The target is the proteasome endopeptidase complex from the Parcubacteria group.

Target sequence: MTCIVAVTDGETVVMGGDSAAVHGLRLTVRNDRKVFLRSGGKAKMEWTFGFTTSFRMGQLIQYELELPEVDERDREDLFRFMVTKFIPKLRDCLKSGGWATKENEKEGGGVFIVGLLGKLFFIDGDFHVGVLNDPFVAVGCGDDLAKGSLYTSRGTKDLKKRVRLALLAAQRFSAGVREPFTIIESKYTKSA

Starting minibinder sequence: QREFQMTEEELRRFFDRFDALDPEGYERAFRYFKRELGLEEELARSVFDFFFQKYERMFGARRR

Modelled complex:
Amino acid sequence: MTCIVAVTDGETVVMGGDSAAVHGLRLTVRNDRKVFLRSGGKAKMEWTFGFTTSFRMGQLIQYELELPEVDERDREDLFRFMVTKFIPKLRDCLKSGGWATKENEKEGGGVFIVGLLGKLFFIDGDFHVGVLNDPFVAVGCGDDLAKGSLYTSRGTKDLKKRVRLALLAAQRFSAGVREPFTIIESKYTKSA
Amino acid sequence: QREFQMTEEELRRFFDRFDALDPEGYERAFRYFKRELGLEEELARSVFDFFFQKYERMFGARRR
């Protein structure tokens, strides 16, 4: 079970995740993190990722995924960039890693959150890109509880505190969400 | 990474032993659990509450 939450103020993305893998009455507190940063391209652009669904998918995203360059046109339409440049790279990565094949597919890709240039996207199992009106998102176990927490704390400027409170809310009523939490942050400052 | 597991019978026996649905029993069960496993406070509480929530769901409503 996994809970991933993210929040942005347009400049800073903060993303958090729990550490639990659950199988009935077996709890594994994993050392490998469900949220992580990646640096991509010549400009070393910072991406944030938080995954659910599969640790194997998470490992492919963390260690194998080739991050496409983000050019000036892409910055002006980041949703189109995600759909037309990021998703093809993701599909290639997951197919090459044996996670997503059309002939033997048991699950499509998986569900995860991406932070880029101060914006948040979610990626669904069918590889569609979602954009939310709210400047926050939660996926996985206890996600509605986490979203409720993020909604009520929308006046609070401490984004790491909001993320931690949301994960605590999910943990309170979802046994599959367990500490320790990993909380990461990525700042983007628009120079124009 | 750390694995933690109980059988359903072990879960029932452990929390029944301490009367853990009572707040004082809960705290006694937690202190015993933490001490026996040698865990630091934060991890101990997280793991303990995983099992307590499972116990509460399975046995809490039918307890006499």

All structures and effects on binding described here are computed, and none has been tested experimentally.

## Variant 1

Problem: What does Q1Y+F4Y+V47Y+F50M do to the starting binder, our first parent?

Solution: It is expected to reduce affinity sharply. In the parent, Gln1 rests against target Thr28 and Arg30, while binder Phe4, Val47 and Phe50 cover a hydrophobic patch of target Val22, Leu27, Val29 and Ala175. Tyrosines may be too bulky or polar for that patch, but the variant has no reliable modeled pose to check. The parent stays.

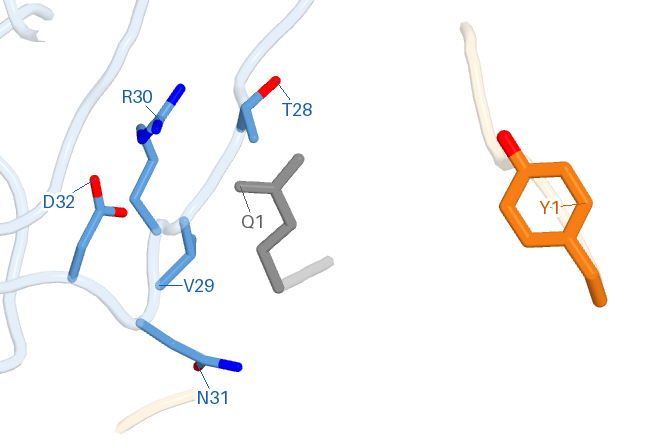
Q1Y overlaid on the parent's pose near target Thr28 and Arg30, with the old side chain gray, the new one orange and target residues blue. These views use one predicted model apiece and draw its polar contacts as dashes; the discussion ignores those that don't recur across predictions.

## Variant 2

Problem: How does the binder fare with Q5M+L43Q, in its strand and third helix?

Solution: The pair is expected to reduce affinity and is dropped. Binder Met5 lies against target Arg26 as glutamine does, but Gln43 loses leucine's contact with target Val29, plausibly because an amide is a poor partner for valine. The backbone hydrogen bond between binder Met6 and target Leu25 also disappears.

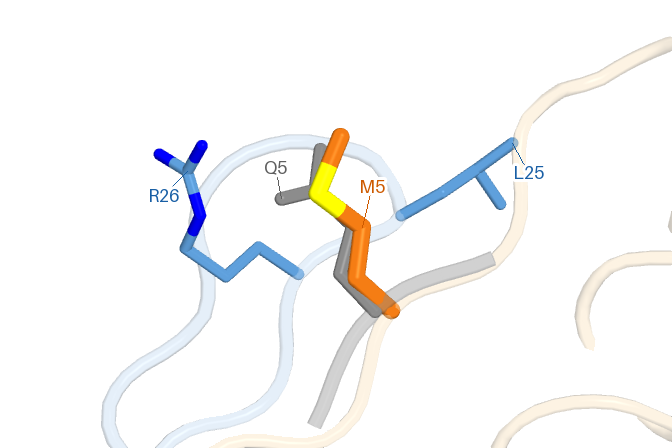
Q5M beside target Leu25 and Arg26.

## Variant 3

Problem: What follows from F4G+Q5D+D49E+Q53W?

Solution: These swaps are expected to reduce affinity greatly, so the parent stands. Its Phe4 pairs backbones with target Leu27, and its Gln53 hydrogen-bonds to the backbone of target Ala175. The variant cannot be placed with confidence. Flexible glycine may loosen the strand, and tryptophan may not fit where glutamine does.

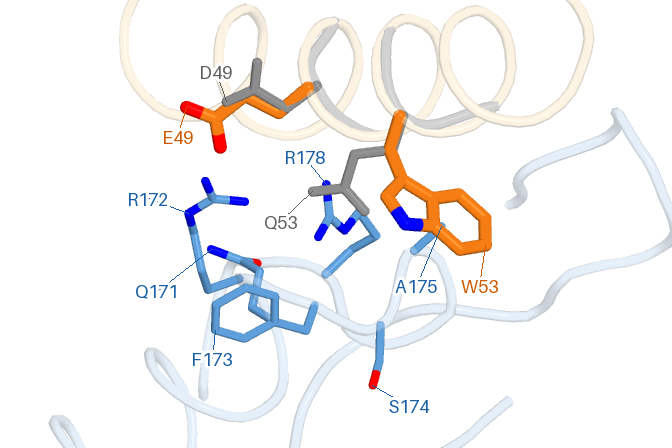
Q53W+D49E overlaid on the parent's pose near target Gln171, Ala175 and Arg178.

## Variant 4

Problem: Does R2K+E3S+F4D+F50H help or hurt?

Solution: It is expected to reduce affinity substantially and is discarded. Binder Phe4 normally touches target Val29, and binder Phe50 meets target Val22, Leu27 and Ala175. Charged aspartate and polar histidine probably suit these greasy partners poorly, though the new contacts are uncertain.

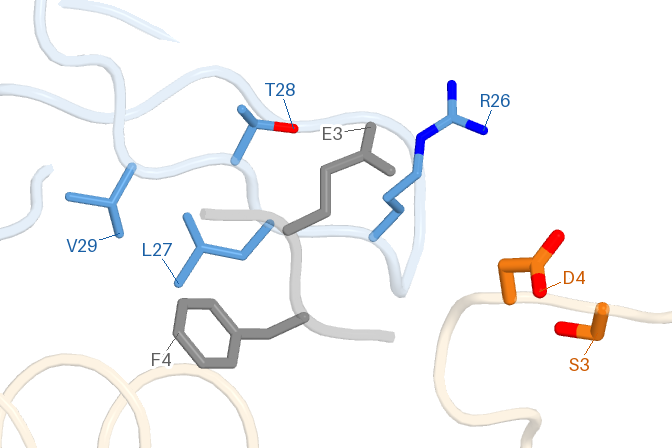
F4D+E3S overlaid on the parent's pose along target Arg26 to Val29.

## Variant 5

Problem: What happens with S46K+Q53D, both in the third helix?

Solution: Expected affinity is much reduced, and neither swap is kept. The parent's Ser46 hydrogen-bonds with target Arg178 and Glu179, and its Gln53 with target Ala175. No dependable pose emerges for the variant. Lysine could crowd this target loop, while aspartate is shorter than glutamine and lacks its hydrogen-bond donor.

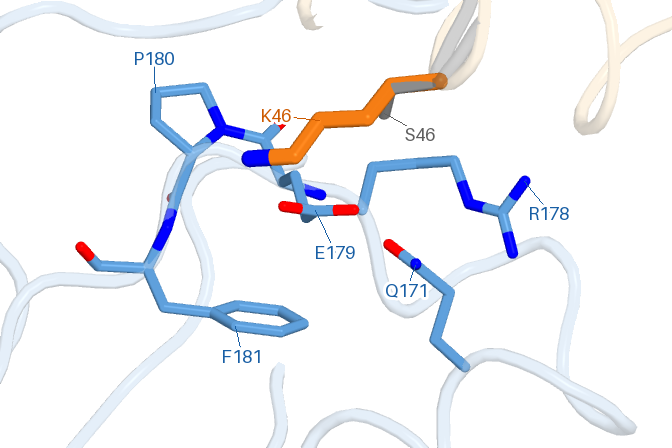
S46K overlaid on the parent's pose near target Arg178, Glu179 and Pro180.

## Variant 6

Problem: How does M6L+S46Y+F50Y+K54H compare with the parent?

Solution: The set is expected to reduce affinity strongly and is left behind. Binder Met6 bonds to target Leu25 through its backbone, which leucine could also do. The tyrosines add bulk beside target Glu179 and a hydroxyl near target Val22. Either might disrupt the fit, but the variant's placement is unresolved.

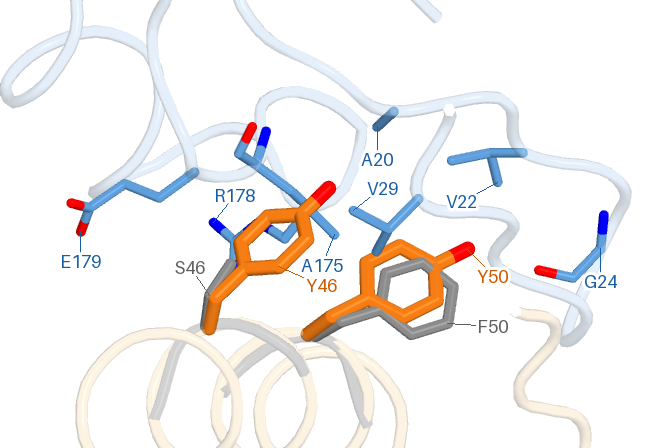
F50Y+S46Y overlaid on the parent's pose near target Val22, Ala175 and Glu179.

## Variant 7

Problem: What is the effect of F50A+K54H, one helical turn apart?

Solution: A large reduction in affinity is expected, so the parent remains. Alanine removes the binder ring that spans target Val22, Leu27 and Ala175, and histidine replaces a lysine lying against target Leu25. A gap in the packing is a reasonable guess, without a trustworthy pose to confirm it.

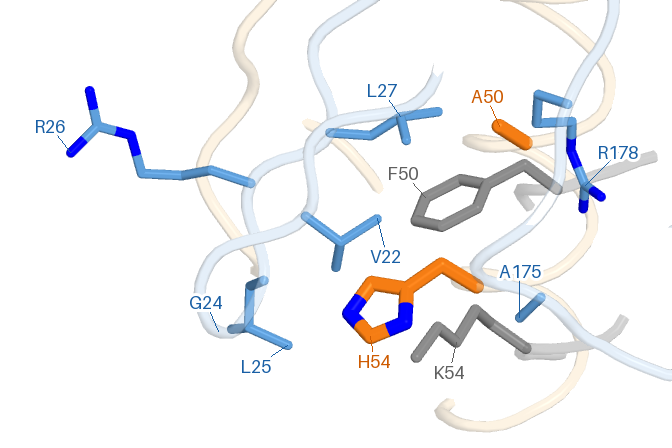
F50A+K54H with target Val22, Leu25, Leu27 and Ala175.

## Variant 8

Problem: What comes of L11M+V47L, in the first and third helices?

Solution: Conservative as they look, these swaps are expected to reduce affinity steeply and are dropped. Binder Leu11 and Val47 contact target Leu25 and Leu27, respectively, whereas the variant finds no clear placement. Both replacements are hydrophobic, which suggests that shape matters too.

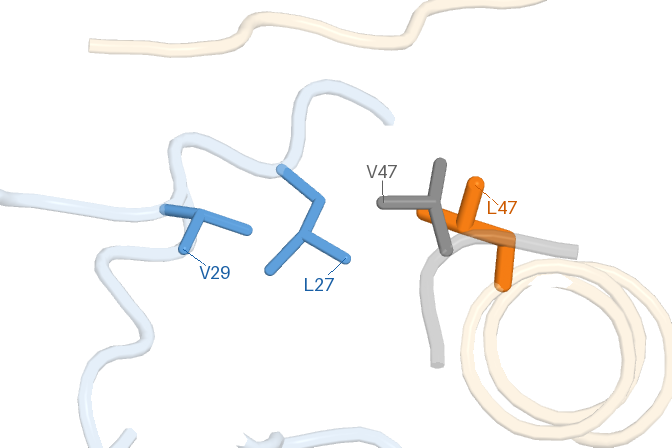
V47L beside target Leu27 and Val29.

## Variant 9

Problem: Where does S46F+K54E take the design?

Solution: It is expected to reduce affinity severely, leaving the parent in place. Phenylalanine puts a large ring where binder Ser46 bonds to target Arg178 and Glu179, and glutamate reverses a charge beside target Leu25. Crowding at the target loop could be responsible, although the new arrangement is uncertain.

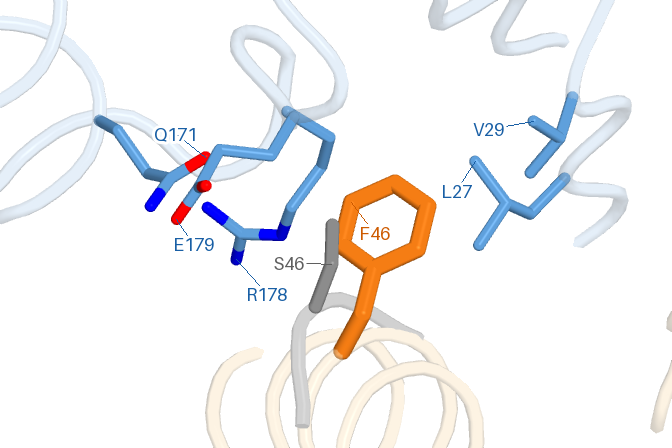
S46F near target Gln171, Arg178 and Glu179.

## Variant 10

Problem: How does the binder respond to Q1M+M6E+E42D+F50I?

Solution: The combination is expected to reduce affinity greatly and is set aside. Binder Glu42 sits near the similarly negative target Glu179, and aspartate retains that charge. Isoleucine may also cover target Val22 and Leu27 less well than binder Phe50 does. No reliable pose settles the cause.

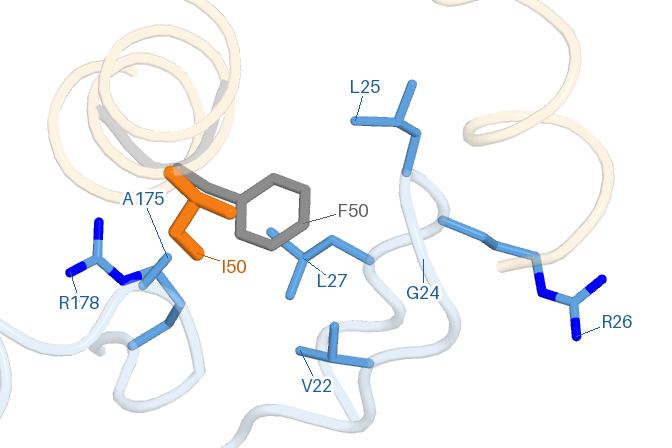
F50I overlaid on the parent's pose near target Val22, Leu27 and Ala175.

## Variant 11

Problem: What does D22S+L37F+L43E+K54Q change?

Solution: It is expected to reduce affinity, and the parent is retained. Binder Asp22 and Leu37 have no consistent target partners, while binder Leu43 touches target Val29 and binder Lys54 touches target Leu25. A charge beside that valine may be costly, but the variant's contacts cannot be read with confidence.

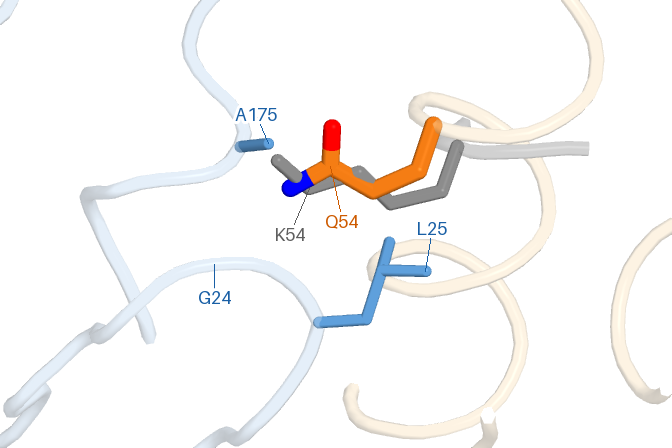
K54Q near target Gly24, Leu25 and Ala175.

## Variant 12

Problem: What happens with Q1D+E42M, at the N-terminus and in the third helix?

Solution: The pair is expected to enhance affinity, and this variant becomes the parent. Binder Asp1 keeps glutamine's packing against target Thr28 and Arg30. It adds a salt bridge to that arginine and a hydrogen bond to the backbone of target Asn31, although the negative target Asp32 is close.

Binder Met42 replaces a like-charge pairing with target Glu179 by packing against both it and target Pro180. Elsewhere, binder Gln53 gains a hydrogen bond to the backbone of target Gln171. Better charge matching plausibly helps at both sites, but neither swap is tested alone.

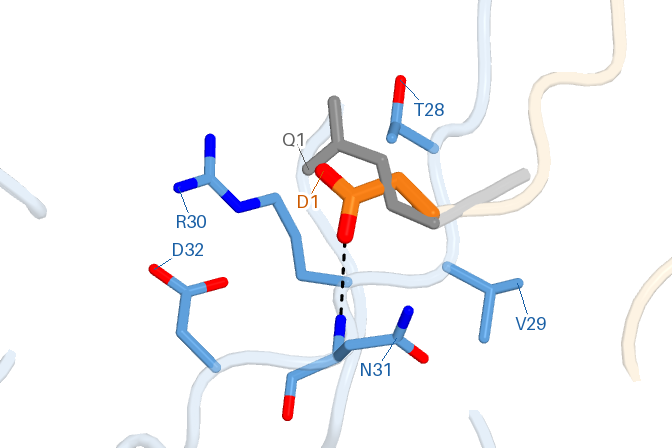
Q1D with target Thr28, Arg30, Asn31 and Asp32.

## Variant 13

Problem: How does D1K+R2F+T7Y+L43M affect this new parent?

Solution: It is expected to reduce affinity sharply and is not carried forward. Binder Lys1 replaces the salt-bridge partner of target Arg30 with a positive charge, so repulsion is a possible cause. Binder Arg2 and Leu43, both partners of target Val29, change too, and the variant lacks a convincing pose.

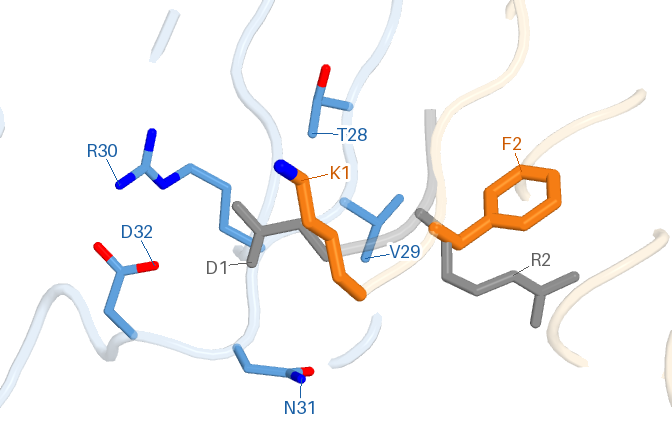
D1K+R2F beside target Thr28 to Asp32.

## Variant 14

Problem: Does S46N+F50W raise or lower predicted affinity?

Solution: The pair is expected to reduce it substantially, so the parent stays. Binder Ser46 nestles against target Glu179, and binder Phe50 sits among target Val22, Leu25, Arg26, Leu27 and Ala175. The replacements offer similar chemistry in larger side chains and may overfill these sites, though their contacts are unresolved.

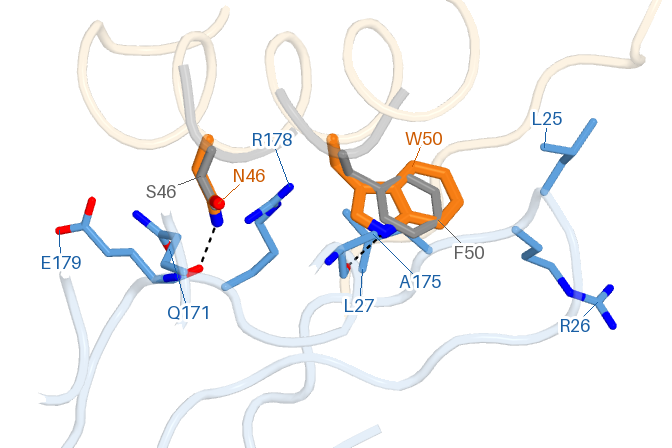
F50W+S46N with target Leu25, Leu27, Ala175 and Glu179.

## Variant 15

Problem: What is the result of R2I+F50L?

Solution: Expected affinity is greatly reduced, and both swaps are dropped. Binder Arg2 pairs with target Val29 through backbone atoms that isoleucine also has. Leucine is hydrophobic but lacks the flat ring that binder Phe50 lays between target Leu27 and Ala175. That loss may matter, although no firm pose shows it.

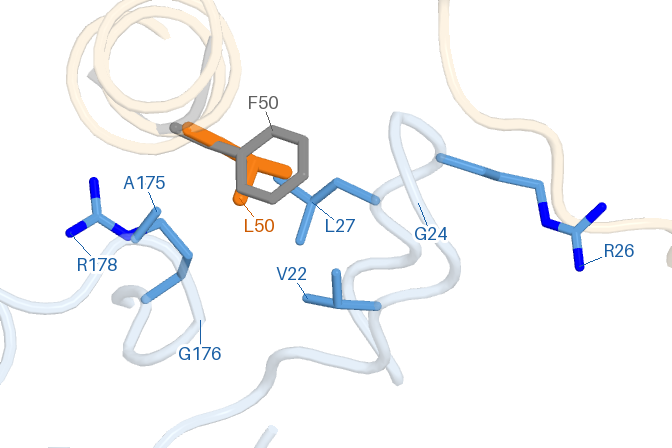
F50L overlaid on the parent's pose near target Val22, Leu27 and Ala175.

## Variant 16

Problem: How does the binder fare with R2K+E3R+Q5E+K54M?

Solution: These swaps are expected to enhance affinity, and all four pass into the new parent. Binder Lys2 preserves the backbone bond to target Val29, and binder Glu5 still rests on target Arg26. Binder Met54 keeps lysine's contact with target Leu25 and also reaches target Ala175, a sensible match of nonpolar groups.

Binder Arg3, however, trades a salt bridge with target Arg26 for a like-charge pairing, while still packing against it. The methionine's packing or the negative charge of binder Glu5 may compensate, but the contacts do not fully explain the gain.

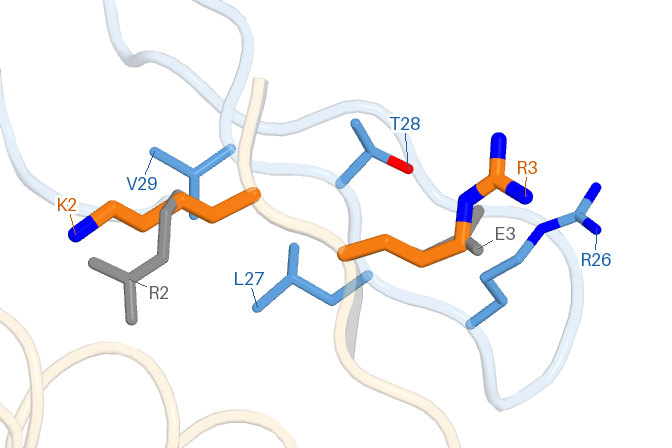
E3R+R2K along target Arg26 to Val29.

## Variant 17

Problem: What does F4I+F50Y do to the updated parent?

Solution: It is expected to reduce affinity strongly and is discarded. Isoleucine could in principle preserve the backbone bond from binder Phe4 to target Leu27. Tyrosine brings a hydroxyl into the largely nonpolar surroundings of binder Phe50, which may be unfavorable. With the pose uncertain, either swap could be responsible.

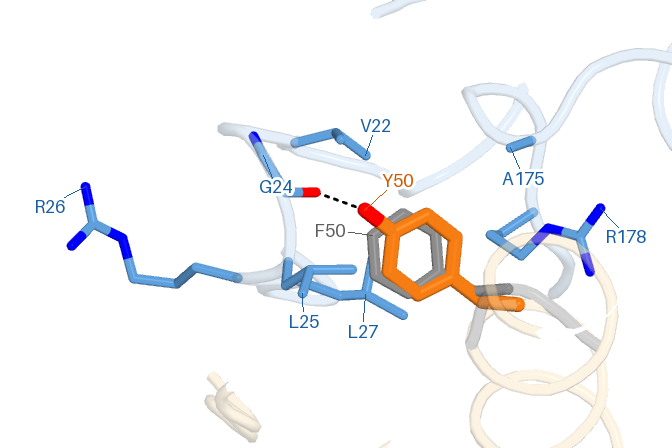
F50Y among target Val22, Leu25, Leu27 and Ala175.

## Variant 18

Problem: What follows from R3W+S46Q?

Solution: The pair is expected to reduce affinity greatly, so the parent holds. Binder Trp3 stays against target Arg26 without the like charge. Binder Gln46 hydrogen-bonds to target Glu179, but serine's bonds to target Arg178 and the Glu179 backbone are gone. Binder Met42 also loses contact with that glutamate, suggesting that the longer glutamine disturbs the fit along the loop.

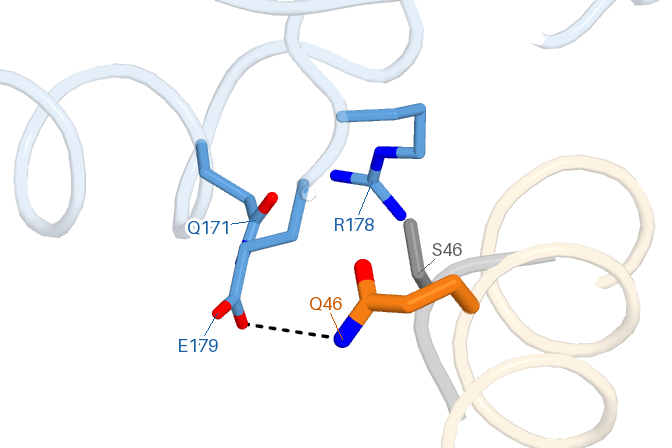
S46Q with target Gln171, Arg178 and Glu179.

## What this target wants

The best design is variant 16, which carries Q1D+R2K+E3R+Q5E+E42M+K54M. Together these swaps are expected to enhance affinity greatly over the start, and the interface is modeled with confidence.

Final sequence: DKRFEMTEEELRRFFDRFDALDPEGYERAFRYFKRELGLEEMLARSVFDFFFQMYERMFGARRR

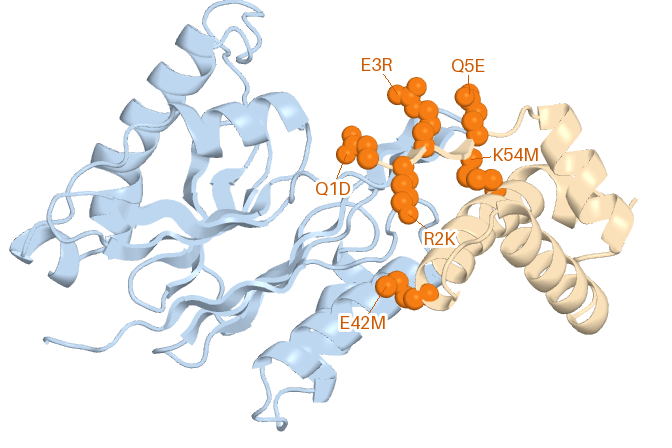
The final complex, with the target pale blue, the binder pale orange and side chains that differ from the start as orange spheres.

The predictions favor a binder whose backbone at positions 2, 4 and 6 pairs with target Val29, Leu27 and Leu25. Binder Leu11, Leu43, Val47, Phe50 and Met58 cover those same target residues with hydrophobic side chains. Along the target's 175–179 loop, the favored partners are a small serine at binder position 46 and a hydrogen-bonding glutamine at 53.

Around this core, the predictions favor aspartate at binder position 1, facing target Arg30, and methionines at 42 and 54, against target Glu179 and Pro180, and Leu25 and Ala175, respectively. These swaps arrive in groups, so their individual contributions are unknown.

The same caution applies to what the predictions disfavor, but the pattern is consistent: every variant that replaces binder Phe4, Leu43, Ser46, Val47, Phe50 or Gln53 has lower expected affinity. Above all, they suggest avoiding larger side chains at 46, substitutes for phenylalanine at 4 and 50, and polar groups against the target's hydrophobic patch.